# Side-chain substitutions in a minibinder against a pineapple beta helix protein

The target was a right-handed beta helix domain-containing protein from pineapple (Ananas comosus), possibly a single domain of it. The site ran across neighbouring strands and their adjoining loops.

Target sequence: MQSYNKLYRNLTQPSFIHLPLLLSSFTMVAVEEYIEKLTVVVDGVEFLVEKSTFTYKQGTVKVVRPGEVRVDRFDNIQIKAKGYNISFHRCNNIYAEGGQKISVHRCSNAQIVQSSSIVVKRCNDVYVSGGGNVLLERCGVARVEGGRNLLIKRCSFVSVDFCGDVCIKRCDTARILRCGALRVHRCYSVDVWGCNNILVHRGKVNCMGNYCADQQQQQNEDECKEI

Starting 84-residue binder: MKKFFEEWDEGSPKSIFIRKGKGSSTSDSPPFSSKEEAERMAKAYAKNKGYKVELKYDKEKKTLNIKIFKNKKELTDVTVKVLK

This is the structural model for those sequences.
Amino acid sequence: MQSYNKLYRNLTQPSFIHLPLLLSSFTMVAVEEYIEKLTVVVDGVEFLVEKSTFTYKQGTVKVVRPGEVRVDRFDNIQIKAKGYNISFHRCNNIYAEGGQKISVHRCSNAQIVQSSSIVVKRCNDVYVSGGGNVLLERCGVARVEGGRNLLIKRCSFVSVDFCGDVCIKRCDTARILRCGALRVHRCYSVDVWGCNNILVHRGKVNCMGNYCADQQQQQNEDECKEI
Amino acid sequence: MKKFFEEWDEGSPKSIFIRKGKGSSTSDSPPFSSKEEAERMAKAYAKNKGYKVELKYDKEKKTLNIKIFKNKKELTDVTVKVLK
């Protein structure tokens, strides 16, 4: 059976001068030196990023600091984030899988899968699956499935299914299915099915039976906080 | 890469309106609360994508047929259930 932690083997050498760094929480530096190189797929072609900066056409991948990567201006890019935090800026189509923190800014289409913390701002189309904490803001069409804690603000069209706690604010059209808790604040139209706790502060919410009428009596509860 | 974007936007807009139901079958997809909300959602989706939409309601079946077009090409033809 292969060891789960082979990625860190070169940090255990006893004669290494910076052993105190190895024994502390400075694993960021050690991870940077030890980690398997970041593999990216750009326009269908796989590349291995080994340096602090990778350039392909007008796009760049830059290691900003240990464990933190900035991606700019790719037409199409896919990344398995592994142990990295990755931010995407002004890309057309991005795909990201895993990672602790994925942020996406001013991209056309974003697909993010199984990441712990997700922030997407000013994107045309967004699809999130399996996110832990998800913040979407000023997006056109947003779809989230299997997320744990969602805050969705100022999005035009929102589709959510099988999520835990969902807070939507200032969204135009939303359909929220099978979520644990839903808080709605200043949304134009929200259609709800199969959710448990619904709190509405200003907005048009359509759901089964008399459920929404009871929830509209709860006011001045601005429970939607940043994730 | 192109494959997953096709599944989301260009290959199957159907998943916006039809979801797997309790038994993991699309035949028991969650309904919309009303004809008006189903129509609103279809129109809002199409507007945000720059698509055209054609809607046909069947009052006896309480279903809304939704057709989505991109540049006159039909991307999807789905029928959704409504409660009201």

All structures and outcomes here are a model's predictions, unverified by experiment. Each candidate was built on and compared with the template, the best design up to that point.

## F32Y/M41F

The predicted affinity of the F32Y/M41F variant came out ahead of the starting design's. Binder loop residue 32 still lay against target Arg175, and residue 41, in the second helix, still met target Phe157 and Arg175. A rigid ring may fit between these flat groups better than methionine, though the contacts did not reveal which substitution helped. This became the template.

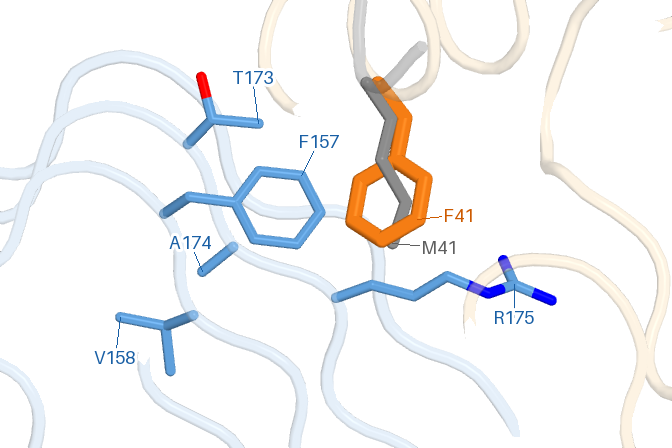
M41F near target Phe157, Thr173 and Arg175, with the old side chain gray, the new one orange and target residues blue. Each close-up shows one of several predicted models, with close polar atoms joined by dashes; the text follows the consensus of the predictions, so the two can differ.

## K20R/E37D

With K20R/E37D, the binder was expected to bind much less tightly. The model could not place it reliably. In the template's second helix, Glu37 hydrogen-bonded to target Ser189 and Asn206 and paired with Lys204, which shorter aspartate may not reach. Binder Lys20 had bonded to target Arg178 through backbone. The template stayed.

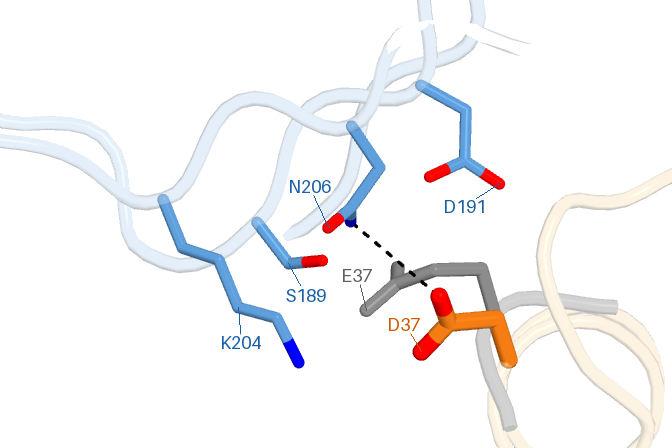
E37D near target Ser189, Asp191, Lys204 and Asn206.

## K2R/F5M/I16T/L83F

When K2R/F5M/I16T/L83F was introduced, predicted binding declined sharply, leaving no dependable pose. In the binder's first helix, Phe5 had covered target Asn93, Ile94 and Tyr95, and Ile16 had met Phe157. Losing a ring and adding polarity plausibly weakened both patches, but the changes beside target Gln78 (K2R) and Met208 (L83F) could also have mattered. None was kept.

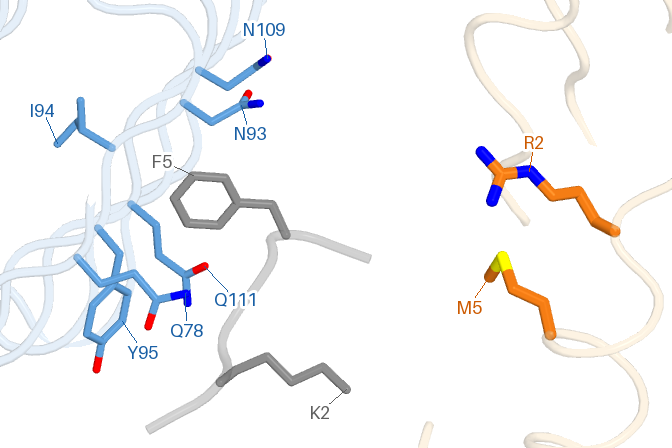
F5M and K2R laid onto the template's pose, near target Gln78, Asn93, Ile94 and Tyr95.

## W8N/E37F/N48L

The W8N/E37F/N48L variant's modelled grip was far looser than before, and its position was uncertain. Binder Trp8 had spread over target Gln111, Asp125, Val126 and Tyr127, more surface than asparagine could cover. E37F removed the glutamate's polar bonds, while binder Asn48 had only grazed the target. The effects could not be separated, and the template stood.

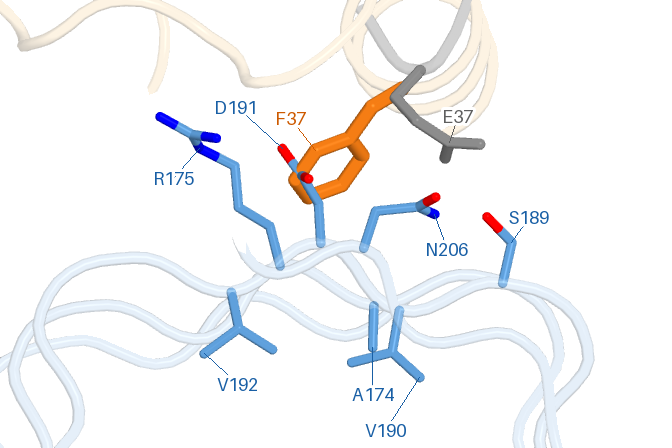
E37F laid onto the template's pose, near target Arg175, Ser189, Asp191 and Asn206.

## E7N/W8F/E37N/Y45Q

The sequence containing E7N/W8F/E37N/Y45Q was predicted to bind far more loosely. The binder shifted: Phe8 moved to target Gln78 and Tyr95, Phe5 left Asn93 and Ile94, and Asn7 reached Val113. Binder Asn37 bonded to target Ser189 and Asp191, but Gln45 lost the tyrosine's contact with Phe157. Shrinking two aromatic side chains may have unseated the helices. The candidate was dropped.

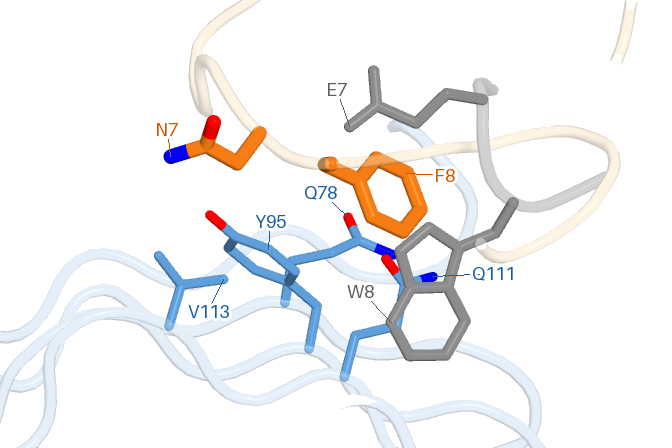
W8F and E7N near target Gln78, Tyr95, Gln111 and Val113, with the old binder laid onto the new pose.

## G21I/Y45E

The computed affinity of the G21I/Y45E variant fell far behind the template's, with no trustworthy pose. Binder Tyr45 had rested on target Phe157, an unlikely partner for charged glutamate. Binder Gly21 had only brushed target Arg178, but branched isoleucine could have strained its loop. Neither substitution was retained.

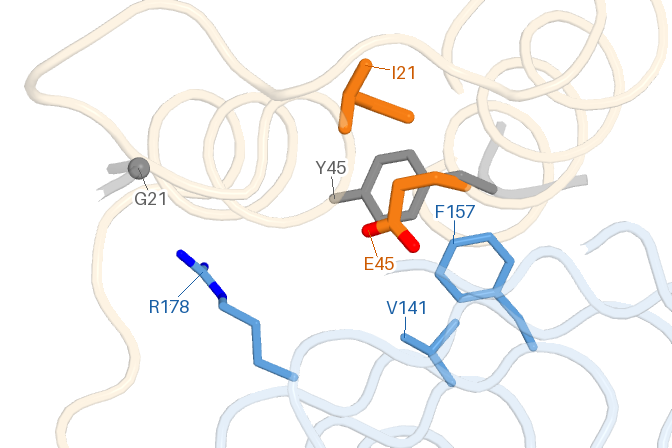
Y45E and G21I laid onto the template's pose, near target Val141, Phe157 and Arg178.

## F5M/E37Q

With F5M/E37Q, binding was expected to be much weaker. Binder Met5 kept target Asn93 but lost Ile94 and Tyr95, suggesting that a slender chain could not replace the ring. Binder Gln37 bonded to target Ser189 and Asp191, giving up Lys204 and Asn206, and binder Arg19 lost its salt bridge to Asp161. The template was unchanged.

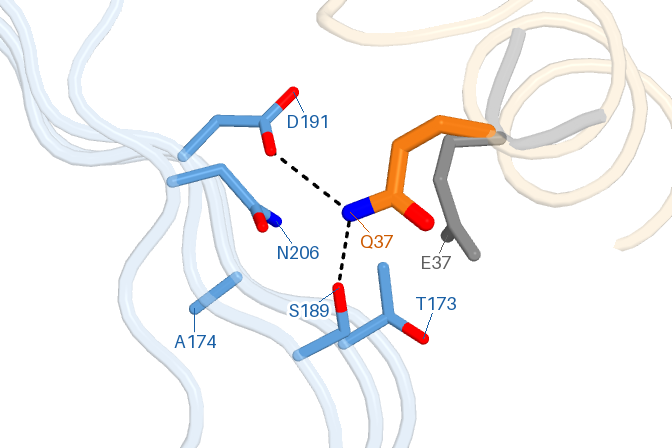
E37Q near target Ser189, Asp191 and Asn206, with the old binder laid onto the new pose.

## F5W/S12F/E37F

Introducing F5W/S12F/E37F caused a steep decline in predicted binding. Binder Trp5 reached target Asp43 and Asn76 but left Ile94 and Tyr95, perhaps too bulky for the original spot. Binder Phe12 found target Tyr127 and its neighbours, where serine had no steady partner, and Phe37 lay on Thr173, Ser189 and Asp191. Binder Ile16, however, slipped off target Phe157. The candidate was set aside.

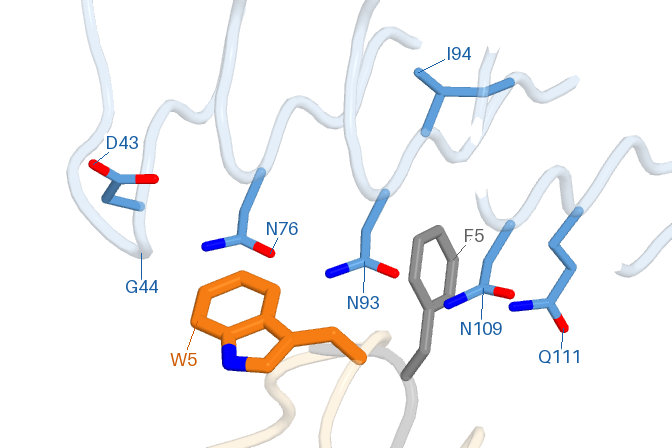
F5W near target Asp43, Asn76, Asn93 and Ile94.

## M1W/K20D/R40N/N48S

The M1W/K20D/R40N/N48S variant's predicted hold was much looser, and no clear pose emerged. Binder Met1 had touched target Val41 and Gln78, Lys20 had bonded to Arg178 through backbone, and Arg40 to Ser189, while Asn48 made little contact. Added bulk, a reversed charge and shorter side chains were all possible causes. The template remained.

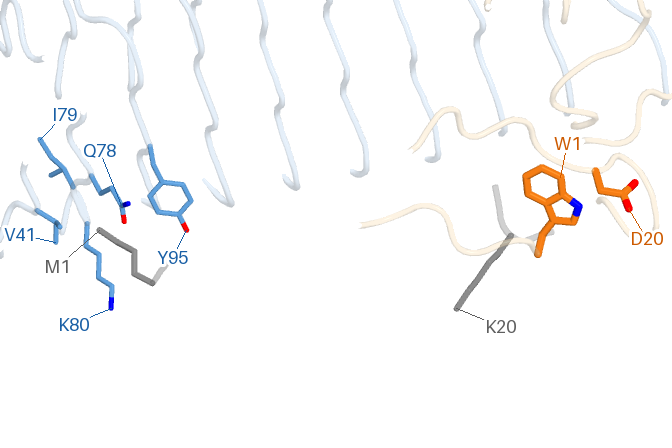
M1W and K20D laid onto the template's pose, with target Val41, Gln78 and Tyr95 drawn.

## W8F/Y32F/R40K/N48R

The sequence containing W8F/Y32F/R40K/N48R bound far more loosely in the model, without a reliable placement. Y32F merely restored the starting residue beside target Arg175. The smaller ring at binder position 8 may have covered too little around target Tyr127, though R40K could have broken the Ser189 bond and N48R put a charge near Val141. Nothing was carried forward.

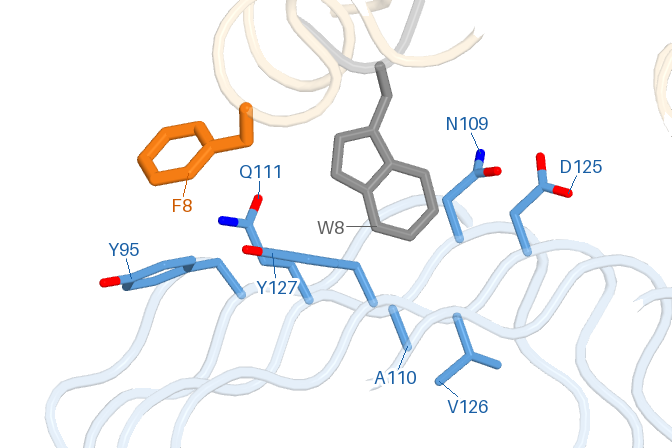
W8F laid onto the template's pose, near target Gln111, Asp125, Val126 and Tyr127.

## W8L/E37D/A44L

The predicted affinity of the W8L/E37D/A44L variant came out far behind, and its pose was unresolved. Leucine again reduced the side chain facing target Gln111 and Tyr127, and aspartate shortened the reach toward Lys204. Binder Ala44 had sat against target Phe157 and Thr173, where a branched side chain might fit awkwardly. The template was kept.

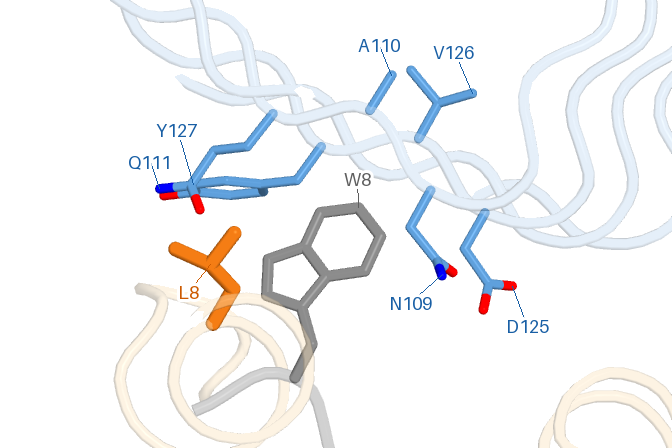
W8L laid onto the template's pose, near target Gln111, Asp125 and Tyr127.

## P31A/E37Q/R40M

With P31A/E37Q/R40M, the binder was expected to hold much less tightly and could not be placed with confidence. Binder Pro31 had leaned on target Trp193, with a backbone bond to Arg175, so alanine may have loosened that loop. The other substitutions removed both binder charges near target Ser189. The candidate was discarded.

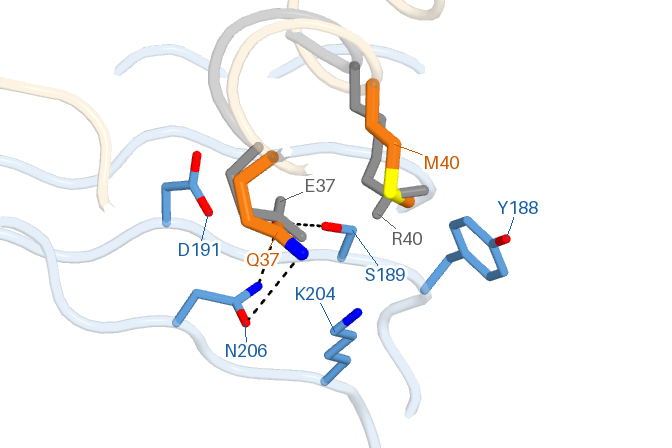
E37Q and R40M near target Tyr188, Ser189, Lys204 and Asn206.

## S12F/R19G/E37F/A44K

When S12F/R19G/E37F/A44K was introduced, predicted binding improved. Binder Phe12 lay on target Tyr127 and Arg143, and Phe37 traded polar bonds for packing across Thr173, Arg175, Ser189, Val190 and Asp191. Binder Lys44 stayed against target Phe157 and formed a salt bridge with Asp172, as Arg40 now did too. R19G gave up bridges to target Glu145 and Asp161 but removed likely repulsion from Arg143 and Arg178.

Both new phenylalanines had appeared in weaker candidates, suggesting that their companions mattered, including the intact Phe5 and Trp8. All four substitutions entered the template.

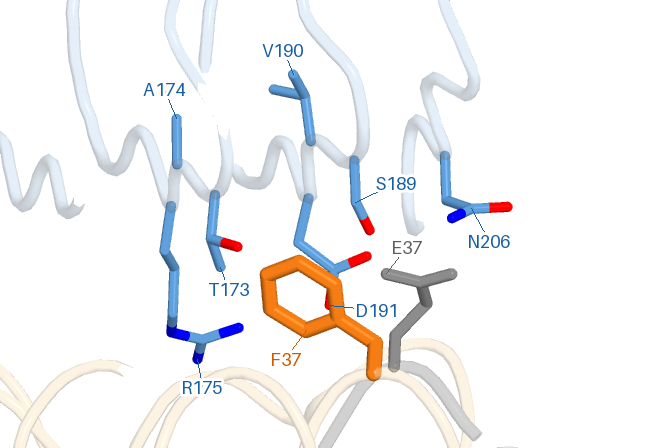
E37F near target Thr173, Arg175, Ser189, Val190 and Asp191.

## F12M/S15A/N48L

The F12M/S15A/N48L variant's modelled grip was tighter than before. Binder Met12 kept target Tyr127 but left Arg143, and Ala15 lost a backbone bond to that arginine. Binder Leu48 replaced a hydrogen bond to target Ser156 with packing on Ser156 and Val141. A nonpolar side chain may suit the valine, but N48L had also appeared in a much weaker candidate and was never tested alone. This became the template.

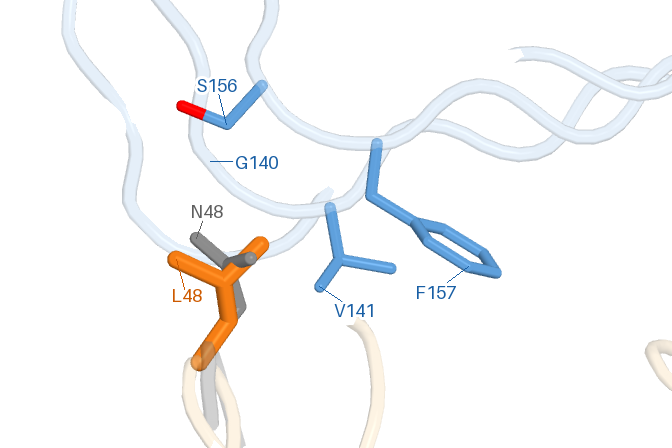
N48L near target Gly140, Val141, Ser156 and Phe157.

## F5Y/D9K/Y32K/F41L

The sequence containing F5Y/D9K/Y32K/F41L was predicted to bind far more loosely, with no credible pose. D9K might have relieved repulsion from target Asp125. However, F5Y added a hydroxyl to a closely surrounded ring, Y32K put a positive charge by target Arg175, and F41L removed the ring beside Phe157. The template stayed.

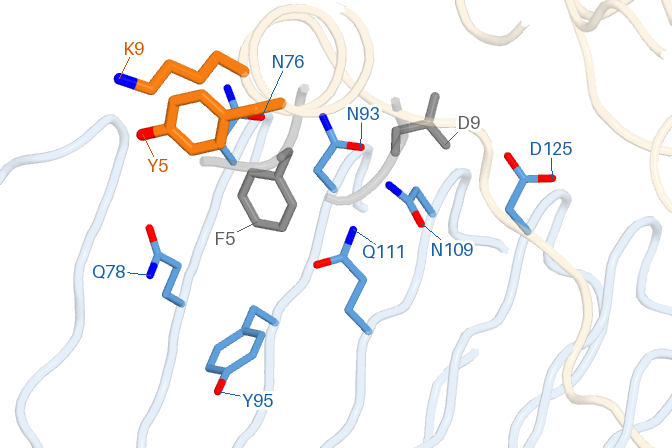
F5Y and D9K laid onto the template's pose, near target Asn93, Tyr95, Gln111 and Asp125.

## The final design and what the target wants

The best design carried F12M/S15A/R19G/F32Y/E37F/M41F/A44K/N48L. It was predicted to bind far better than the start, with a confidently modelled interface.

Final sequence: MKKFFEEWDEGMPKAIFIGKGKGSSTSDSPPYSSKEFAERFAKKYAKLKGYKVELKYDKEKKTLNIKIFKNKKELTDVTVKVLK

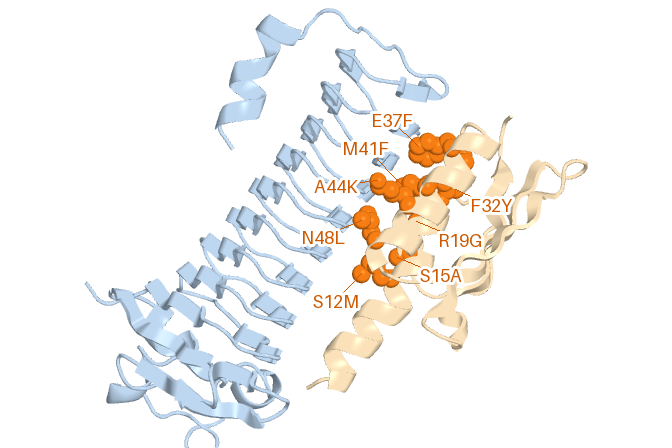
The final complex, with the target pale blue, the binder pale orange and side chains that differ from the start as orange spheres.

The predictions favored broad, mostly aromatic side chains laid across the target's strands. In the binder's first helix, these were Phe5 over target Asn93, Ile94 and Tyr95, and Trp8 over Gln111 and Tyr127, supported by Met12 and Ile16. In the second, binder Phe37, Phe41, Tyr45 and Leu48 covered the surface from target Asp191 past Arg175 and Phe157 to Val141. Binder Pro30, Pro31 and Tyr32 held the loop against target Arg175 and Trp193. Long positive side chains suited the acidic edge, with binder Arg40 and Lys44 at target Asp172, and Lys49 at Asp125.

The predictions argued against replacing binder Phe5, shrinking Trp8, putting glutamine or glutamate at position 45, or using aspartate or an amide at position 37. Because substitutions always came in groups, these preferences remain inferences from combinations.